The surface this nanobody covers on DnaJ, a molecular chaperone from Gammaproteobacteria, is made of two helices and the loop between them. Polar and acidic side chains gather around the end of one helix, while the ground leading into the next is more hydrophobic.

Target sequence: MTQAQQAACELLEISPEQLDRQTLTQAYRRKMADFHPDQYQQLPPAVRQLIEQRAQQLNQARNCLEEFLESA

Starting nanobody: QVQLQESGGGLVQAGGSLRLSCAASGRTSSIHTTGWFRKAPGKEREFVAAIIYKLDKIYYADSVKGRFAFSRDNAKNTVYLQMNSLKPEDTAVYYCVAMTSYFDSSGYLINYDYWGQGTQVTVSS

Structure prediction before any mutation:
């Protein structure tokens, strides 16, 4: 497991030992529920942009671990 | 439901200070963001400051940065706004807001924001 894959597990709060397609999907959905941009619509644009950046990081982490699981 | 009670407003001379409080009760665990907005006569409601709990970050409007300090006491479910170096243009009704969100049984996101009654802050020349 690369450093990038380990960082993705940390961001999604998944134990690498318990990583599979089901645990990845559940962790991703849980984290996205915290950072769904529509929850923050009353806040200034700069703050909403930070929320969107966090959501993009979660998408990237999920994609990274999906590629890891496909090569296993 | 969430109930908010604001306090600490009043009349103060320019350059003075006030501390606003907002105590939350009810289903407070659903709150993802707590903040302050203000409304002055003839102006639209303006964002002042907020904390986003999952980011553990406090954000300020540019007009109040360096003069206002937002803080919280999680044990009391209370947030504070310390307002220093007050100017006449800070005169407004200040509202506390608690922003909640949840997904319904069909998976749709539901947003529900709770507002306090407001507390008047008046800054005289």
């Amino acid at each position: 497991m690369t450093q990038a894959q380990q960082a993705a597990c940390e961001l999604l709060e998944i134990s690498p030992e318990q990583l599979d397609r089901q645990t990845l999907t559940q962790a991703y959905r849980r984290k996205m529920a915290d950072f769904h941009p529509d929850q923050y619509q009353q806040l200034p644009p700069a703050v909403r942009q930070l929320i969107e950046q966090r959501a993009q990081q979660l998408n990237q982490a999920r994609n990274c671990l999906e590629e890891f699981l496909e090569s296993a | 439901q969430v109930q908010l009670q604001e306090s600490g407003g009043g009349l103060v001379q320019a350059g003075g200070s006030l501390r606003l409080s907002c105590a939350a009760s009810g289903r407070t665990s659903s709150i993802h963001t707590t903040g302050w907005f203000r409304k002055a006569p003839g102006k639209e409601r303006e964002f002042v400051a907020a904390i986003i709990y999952k980011l553990d970050k406090i954000y300020y409007a540019d007009s109040v940065k360096g003069r206002f300090a937002f803080s919280r006491d999680n044990a009391k479910n209370t947030v504070y706004l310390q307002m220093n170096s007050l100017k006449p243009e800070d005169t407004a009704v200040y509202y506390c807001v608690a922003m909640t969100s949840y997904f319904d049984s069909s998976g749709y996101l539901i947003n529900y924001d709770y507002w306090g009654q407001g507390t008047q802050v008046t800054v005289s020349s």

Residues are numbered sequentially along each chain, without an antibody numbering scheme. All structures and binding outcomes here come from computation rather than measurement. Each variant is built on the working design, the best so far, and compared with it.

## Variant 1

In the starting binder, I52 in CDR2 lies against target Y40, L43 and I51. In CDR3, L109 covers target H36, D38 and Q39, and D113 hydrogen-bonds to target Q42. For I52E + L109Y + D113E, the predicted binding verdict is strongly unfavorable. No reliable pose emerges, but burying glutamate among hydrophobic side chains is a plausible cost.

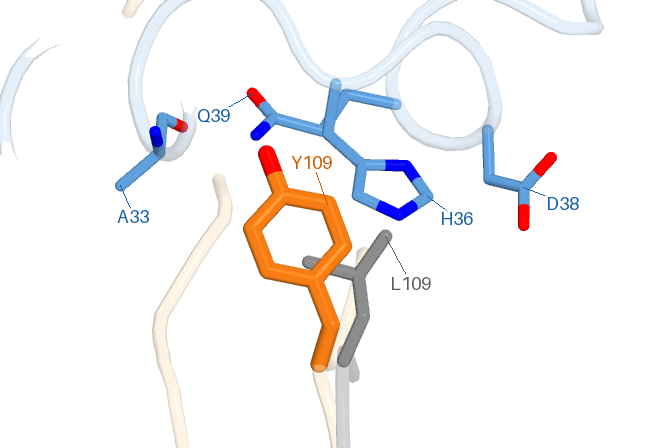
L109Y, overlaid on the earlier pose, near target H36, D38 and Q39, with old side chains gray, new ones orange and target residues blue. Here and below, any dashes link polar atoms that lie close in one sampled model; the text counts only contacts that most of the models share.

## Variant 2

F103Y + L109I changes two CDR3 residues, which rest on target A33 and on target H36, D38 and Q39, respectively. The pair is predicted to tighten binding and becomes the working design. Binder Y103 keeps the A33 contact and adds hydrogen bonds to the A33 backbone and target Q39, while I109 retains H36 and Q39. The added hydroxyl may help, though neither replacement is tested alone.

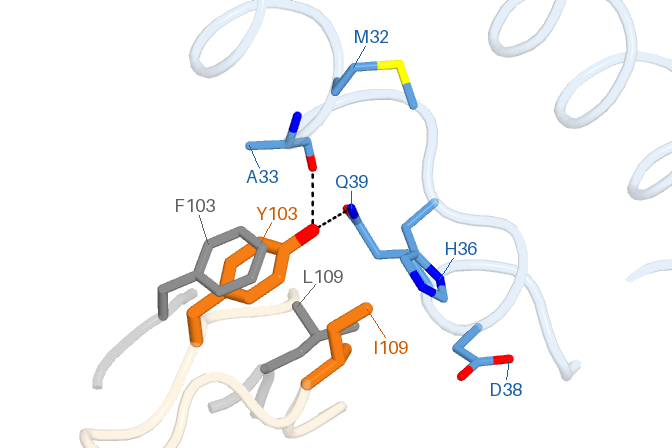
L109I and F103Y with target A33, H36, D38 and Q39.

## Variant 3

H32W + K57Y + Y103A replaces the CDR1 histidine against target Q39 and Y40, a CDR2 lysine grazing target L50, and the tyrosine bonded to target A33 and Q39. It produces much looser predicted binding, with no dependable pose. Alanine gives up both ring and hydroxyl, and tryptophan may crowd its site.

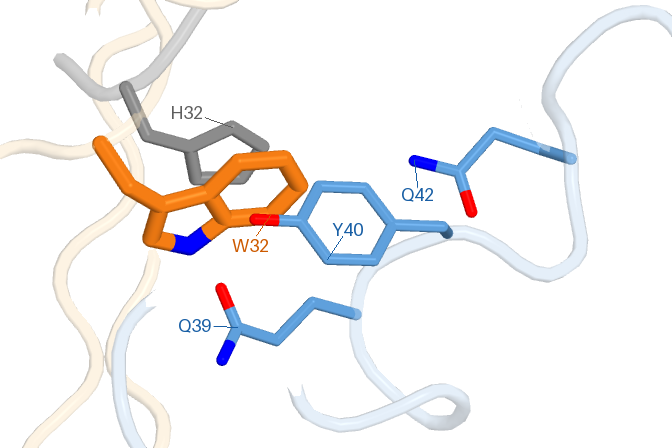
H32W with target Q39, Y40 and Q42.

## Variant 4

Binder H32 meets target Q39 and Y40, binder K54 lies along target F35 and forms a salt bridge with D34, and binder N111 hydrogen-bonds to the target's D38 backbone. With H32Y + K54R + N111T, the complex is expected to form less readily. Binder Y32 and R54 add hydrogen bonds, but T111 exchanges its bond for contact with target Q39, and binder I52 leaves target L43 and I51. The polar gains apparently do not cover the losses.

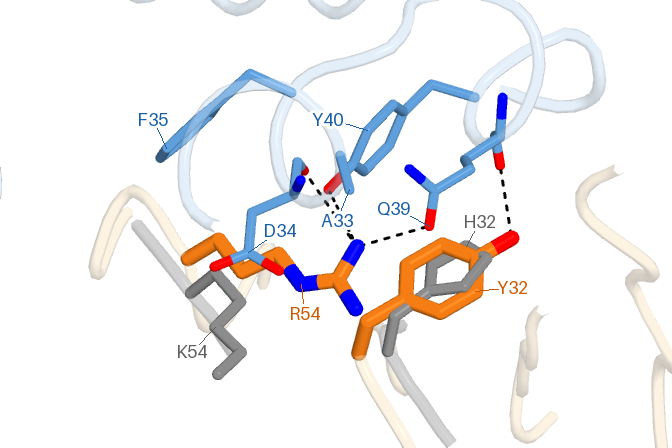
K54R and H32Y with target D34, F35, Q39 and Y40.

## Variant 5

In CDR2, L55 touches target F35, I51 and R54, and Y59 touches target P44, A46 and V47; in CDR3, S101 adjoins target Q39. The computed verdict on L55V + Y59F + S101I is unfavorable. Binder V55 and F59 shift toward target L50, giving up I51 and P44, while I101 gains no new partner. Binder I52 also loses target I51, so the hydrophobic fit may be poorer.

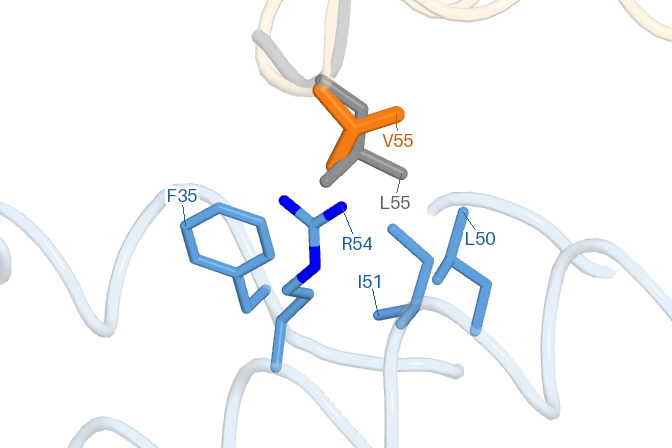
L55V with target F35, L50, I51 and R54.

## Variant 6

Y103S + I109V + D113P alters CDR3 where it meets target A33 and Q39, H36 and Q39, and Q42, respectively. The combination greatly loosens modelled binding. Binder S103 has no lasting contact, V109 only brushes target Q39, and P113 touches target Q42 without a hydrogen bond. The smaller side chains probably cannot reach far enough.

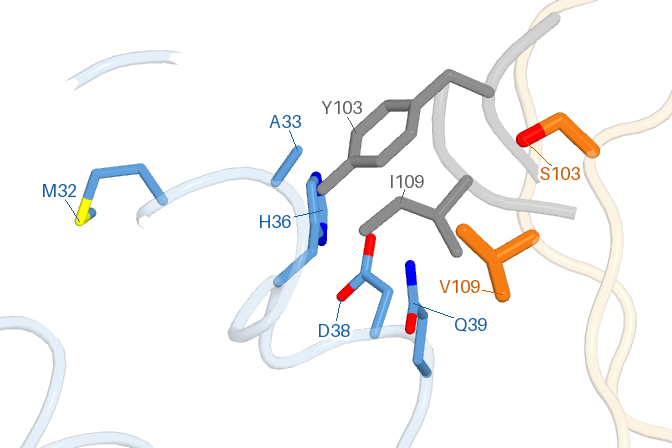
I109V and Y103S with target A33, H36 and Q39.

## Variant 7

H32R + K54A + T100V replaces the histidine against target Q39 and Y40, the lysine paired with target D34, and a CDR3 threonine without a regular partner. It yields tighter predicted binding and is carried forward.

Binder R32 takes over the D34 salt bridge and hydrogen-bonds to the target's A33 backbone. Binder A54 still touches target D34 and F35, V100 remains unengaged, and Y103 now lies across target R29, M32 and A33. CDR1 may be the better place from which to supply the positive charge, although the three replacements share the credit.

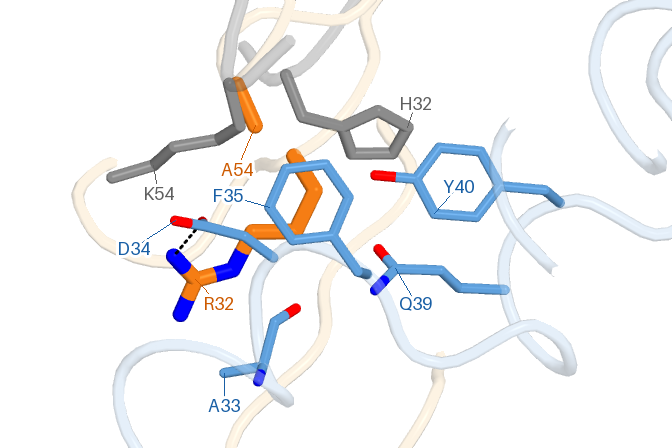
H32R and K54A with target A33, D34, F35, Q39 and Y40.

## Variant 8

Binder R32 now engages target A33, D34 and Q39, and binder L55 leans on target F35. After R32N + L55Y, the complex is predicted to form far less readily. The pose is unresolved, but asparagine cannot keep the salt bridge, and tyrosine may be too bulky.

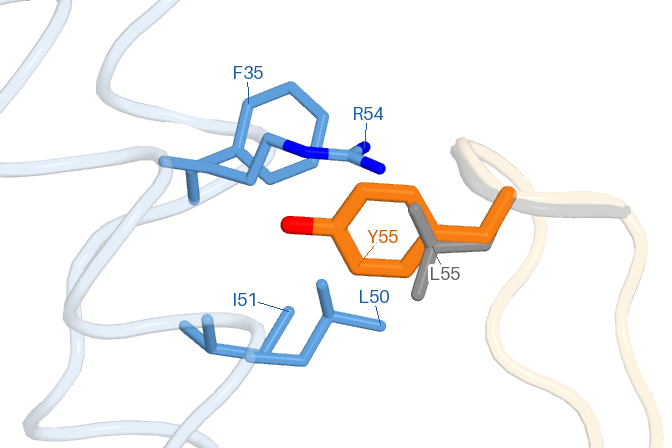
L55Y, overlaid on the earlier pose, near target F35, L50, I51 and R54.

## Variant 9

L55Q + S101R + Y103T changes the binder's contacts with target F35, with Q39, and with R29, M32 and A33, respectively. The modelled verdict is heavily unfavorable, and the binder cannot be placed reliably. Losing both a hydrophobic leucine and an aromatic ring could account for it.

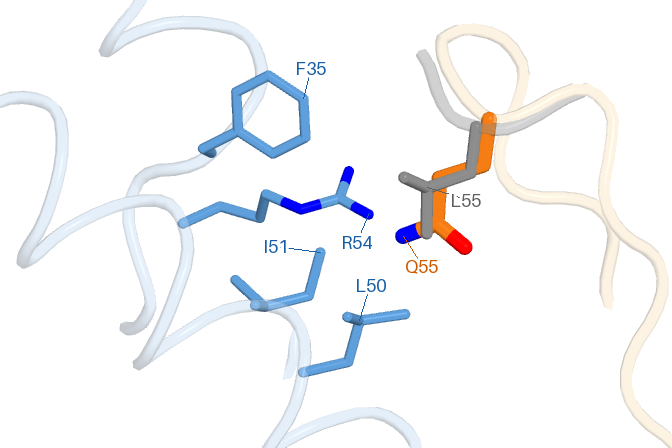
L55Q, overlaid on the earlier pose, near target F35, L50, I51 and R54.

## Variant 10

R32K + D113Y replaces the arginine engaging target A33, D34 and Q39 and the aspartate bonded to target Q42. The pair is predicted to loosen binding. Binder K32 keeps only the salt bridge, Y113 touches target Q42 without bonding, and Y103 slips off target R29 and M32. Arginine's broad guanidinium group may offer more here than charge alone.

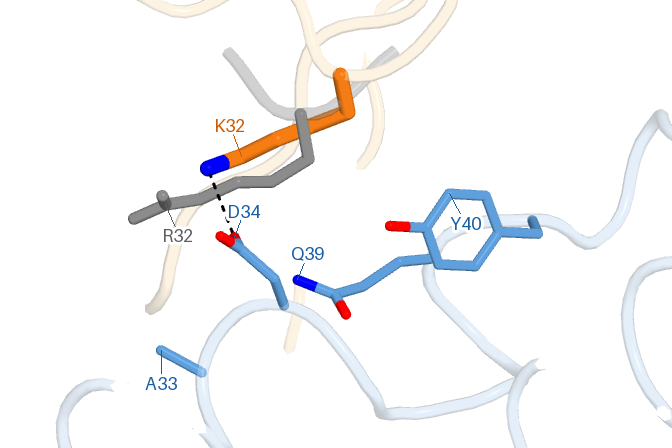
R32K with target A33, D34 and Q39.

## Variant 11

Binder S101 and N111 both touch target Q39, while Y103 spans target R29, M32 and A33. S101N + Y103F + N111D produces much looser computed binding. Binder N101 and D111 gain hydrogen bonds, but D111 sits close to target D38, and F103 loses target M32. Repulsion between the aspartates is a likely contributor.

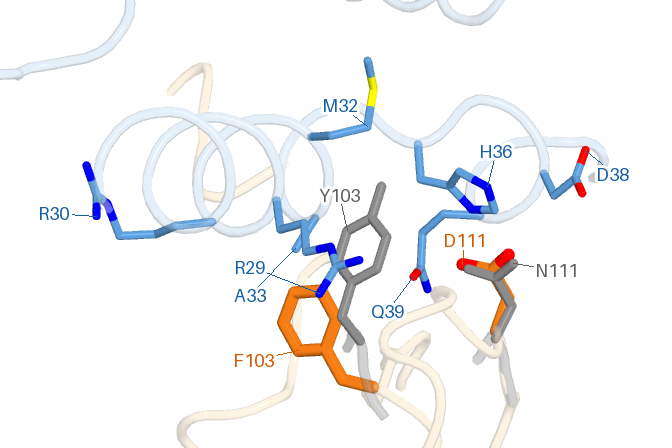
Y103F and N111D with target R29, M32, A33, H36 and D38.

## Variant 12

In CDR3, Y103 covers target R29, M32 and A33, G107 skims target R29, and D113 bonds to target Q42. Given Y103R + G107R + D113Y, the complex is expected to form much less readily. Binder R103 scarcely reaches target A33, R107 finds no stable partner, and Y113 loses the hydrogen bond. Positive charges may be unwelcome near target R29.

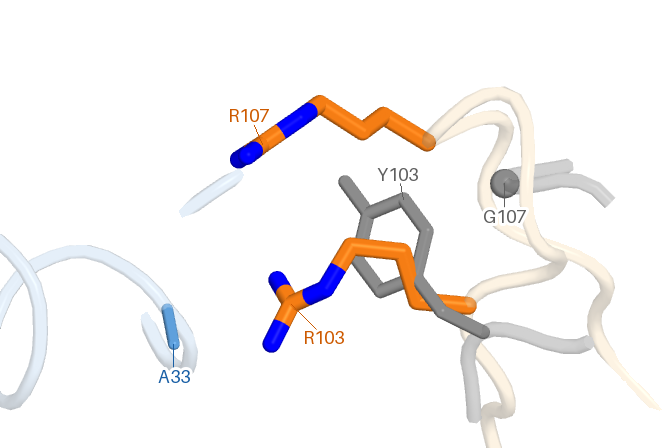
Y103R and G107R near target A33, with the old binder overlaid on the new pose.

## Variant 13

Binder A54 touches target D34 and F35, and binder S101 and N111 touch target Q39. The prediction for A54R + S101R + N111T is strongly unfavorable. Both new arginines form salt bridges with target D34, and binder T111 contacts target D38 and Q39. However, binder R32 loses packing against target A33, and Y103 leaves target R29 and M32. The arginines may be crowding one another around a single carboxylate.

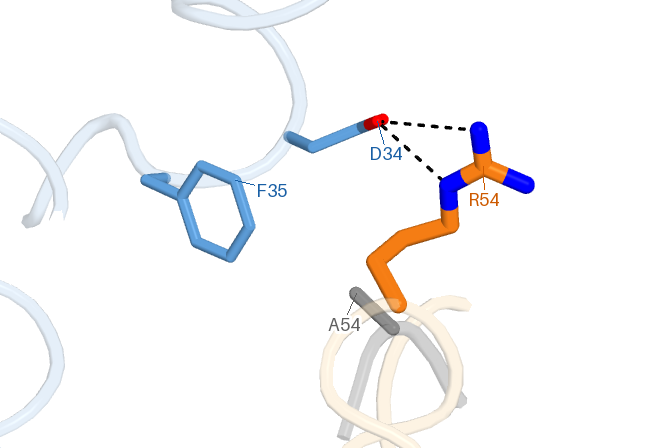
A54R with target D34 and F35.

## Variant 14

A50V + Y59P changes a CDR2 alanine just within reach of target L43 and the tyrosine against target V47. Together they are predicted to weaken binding. Binder V50 meets L43 and P59 keeps V47, but binder I52 loses target Y40 and L43. Valine may displace its neighbor, or proline may distort the strand.

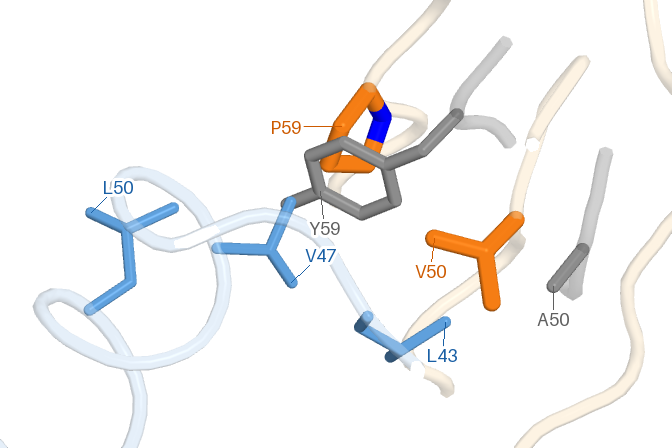
Y59P and A50V with target L43, V47 and L50.

## Variant 15

Binder R32 engages target A33, D34 and Q39, binder I52 meets target Y40 and L43, and binder A54 meets target D34 and F35. R32L + I52Y + A54N gives far looser predicted binding and no trustworthy pose. Neither position 32 nor 54 can now balance target D34, and tyrosine may overfill the isoleucine's space.

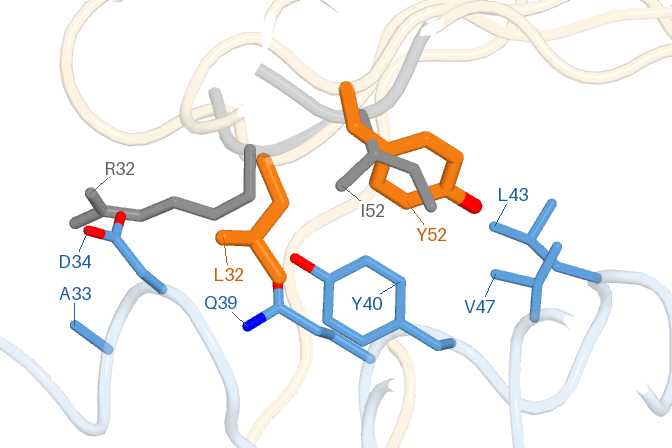
I52Y and R32L, overlaid on the earlier pose, near target D34, Y40 and L43.

## Variant 16

In CDR1, T33 lightly touches target Y40 and L43; in CDR3, N111 contacts target Q39 and Y112 has no consistent partner. With T33V + N111T + Y112E, the complex is predicted to form more readily, making this the working design.

Binder V33 settles against target Y40 and L43, T111 contacts target D38 and Q39, and E112 just grazes Q39. Exchanging a hydroxyl for a methyl at position 33 plausibly suits this hydrophobic patch. N111T also appears in two losing variants, so its contribution is uncertain.

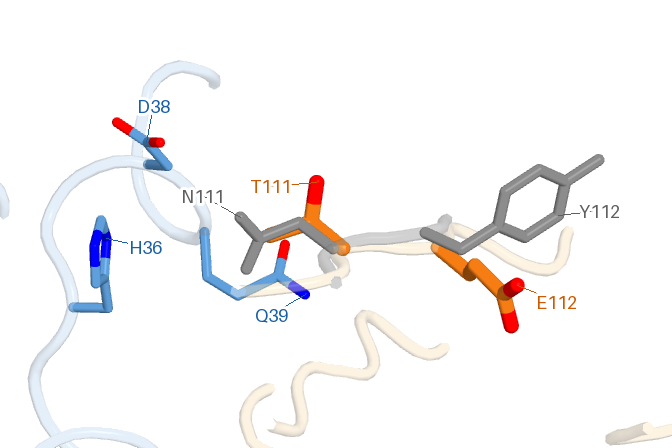
N111T and Y112E with target H36, D38 and Q39.

## Variant 17

Binder Y103 lies over target R29, M32 and A33, G107 is at the edge of target R29, and I109 rests on target H36. For Y103S + G107K + I109R, the computed verdict is strongly unfavorable. Binder R109 hydrogen-bonds to target H36, but S103 and K107 make no lasting contact, and binder R32 lets go of target A33 and Q39. Losing the ring probably unsettles this side of the interface.

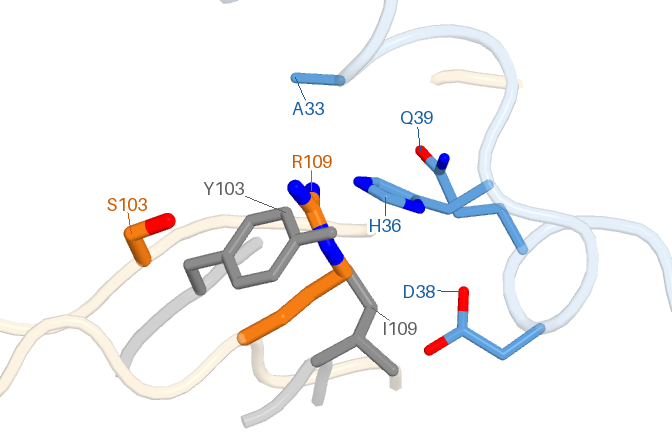
I109R and Y103S near target A33, H36 and Q39, with the old binder overlaid on the new pose.

## What the target wants

The best design is variant 16, which carries H32R + T33V + K54A + T100V + F103Y + L109I + N111T + Y112E. It has a confidently modelled interface and is predicted to bind far better than the start.

Final sequence: QVQLQESGGGLVQAGGSLRLSCAASGRTSSIRVTGWFRKAPGKEREFVAAIIYALDKIYYADSVKGRFAFSRDNAKNTVYLQMNSLKPEDTAVYYCVAMVSYYDSSGYIITEDYWGQGTQVTVSS

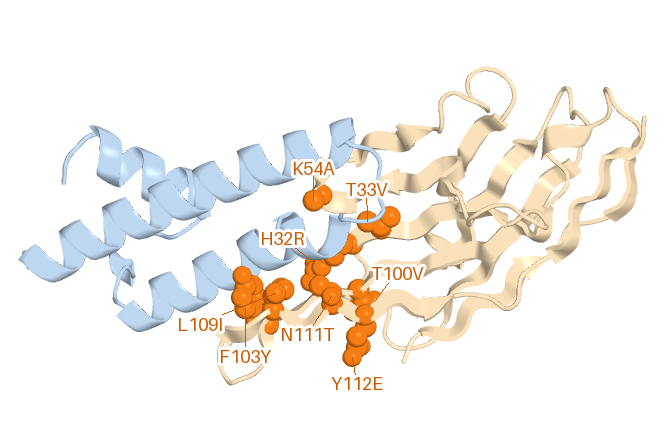
The final complex, with the target pale blue, the binder pale orange and side chains that differ from the start as orange spheres.

On the polar side, the predictions favor arginine at binder position 32, reaching target D34 and the A33 backbone, with a small alanine at 54. They favor tyrosine at 103 across target R29, M32 and A33; every variant that removes it fares much worse, though always with other replacements. Around the target's loop, the preferred binder has I109 against H36, small, neutral S101 and T111 beside Q39, and D113 hydrogen-bonded to Q42.

On the hydrophobic side, they favor nonpolar contacts from binder V33, framework F47, I52, L55, Y59 and M99, which together cover target Y40, L43, P44, V47, L50 and I51.

The predictions argue against charge or extra bulk at binder position 52, an acid at 111 beside target D38, added positive charge near target R29, and several arginines converging on target D34. New hydrogen bonds seem a poor trade when existing packing is lost.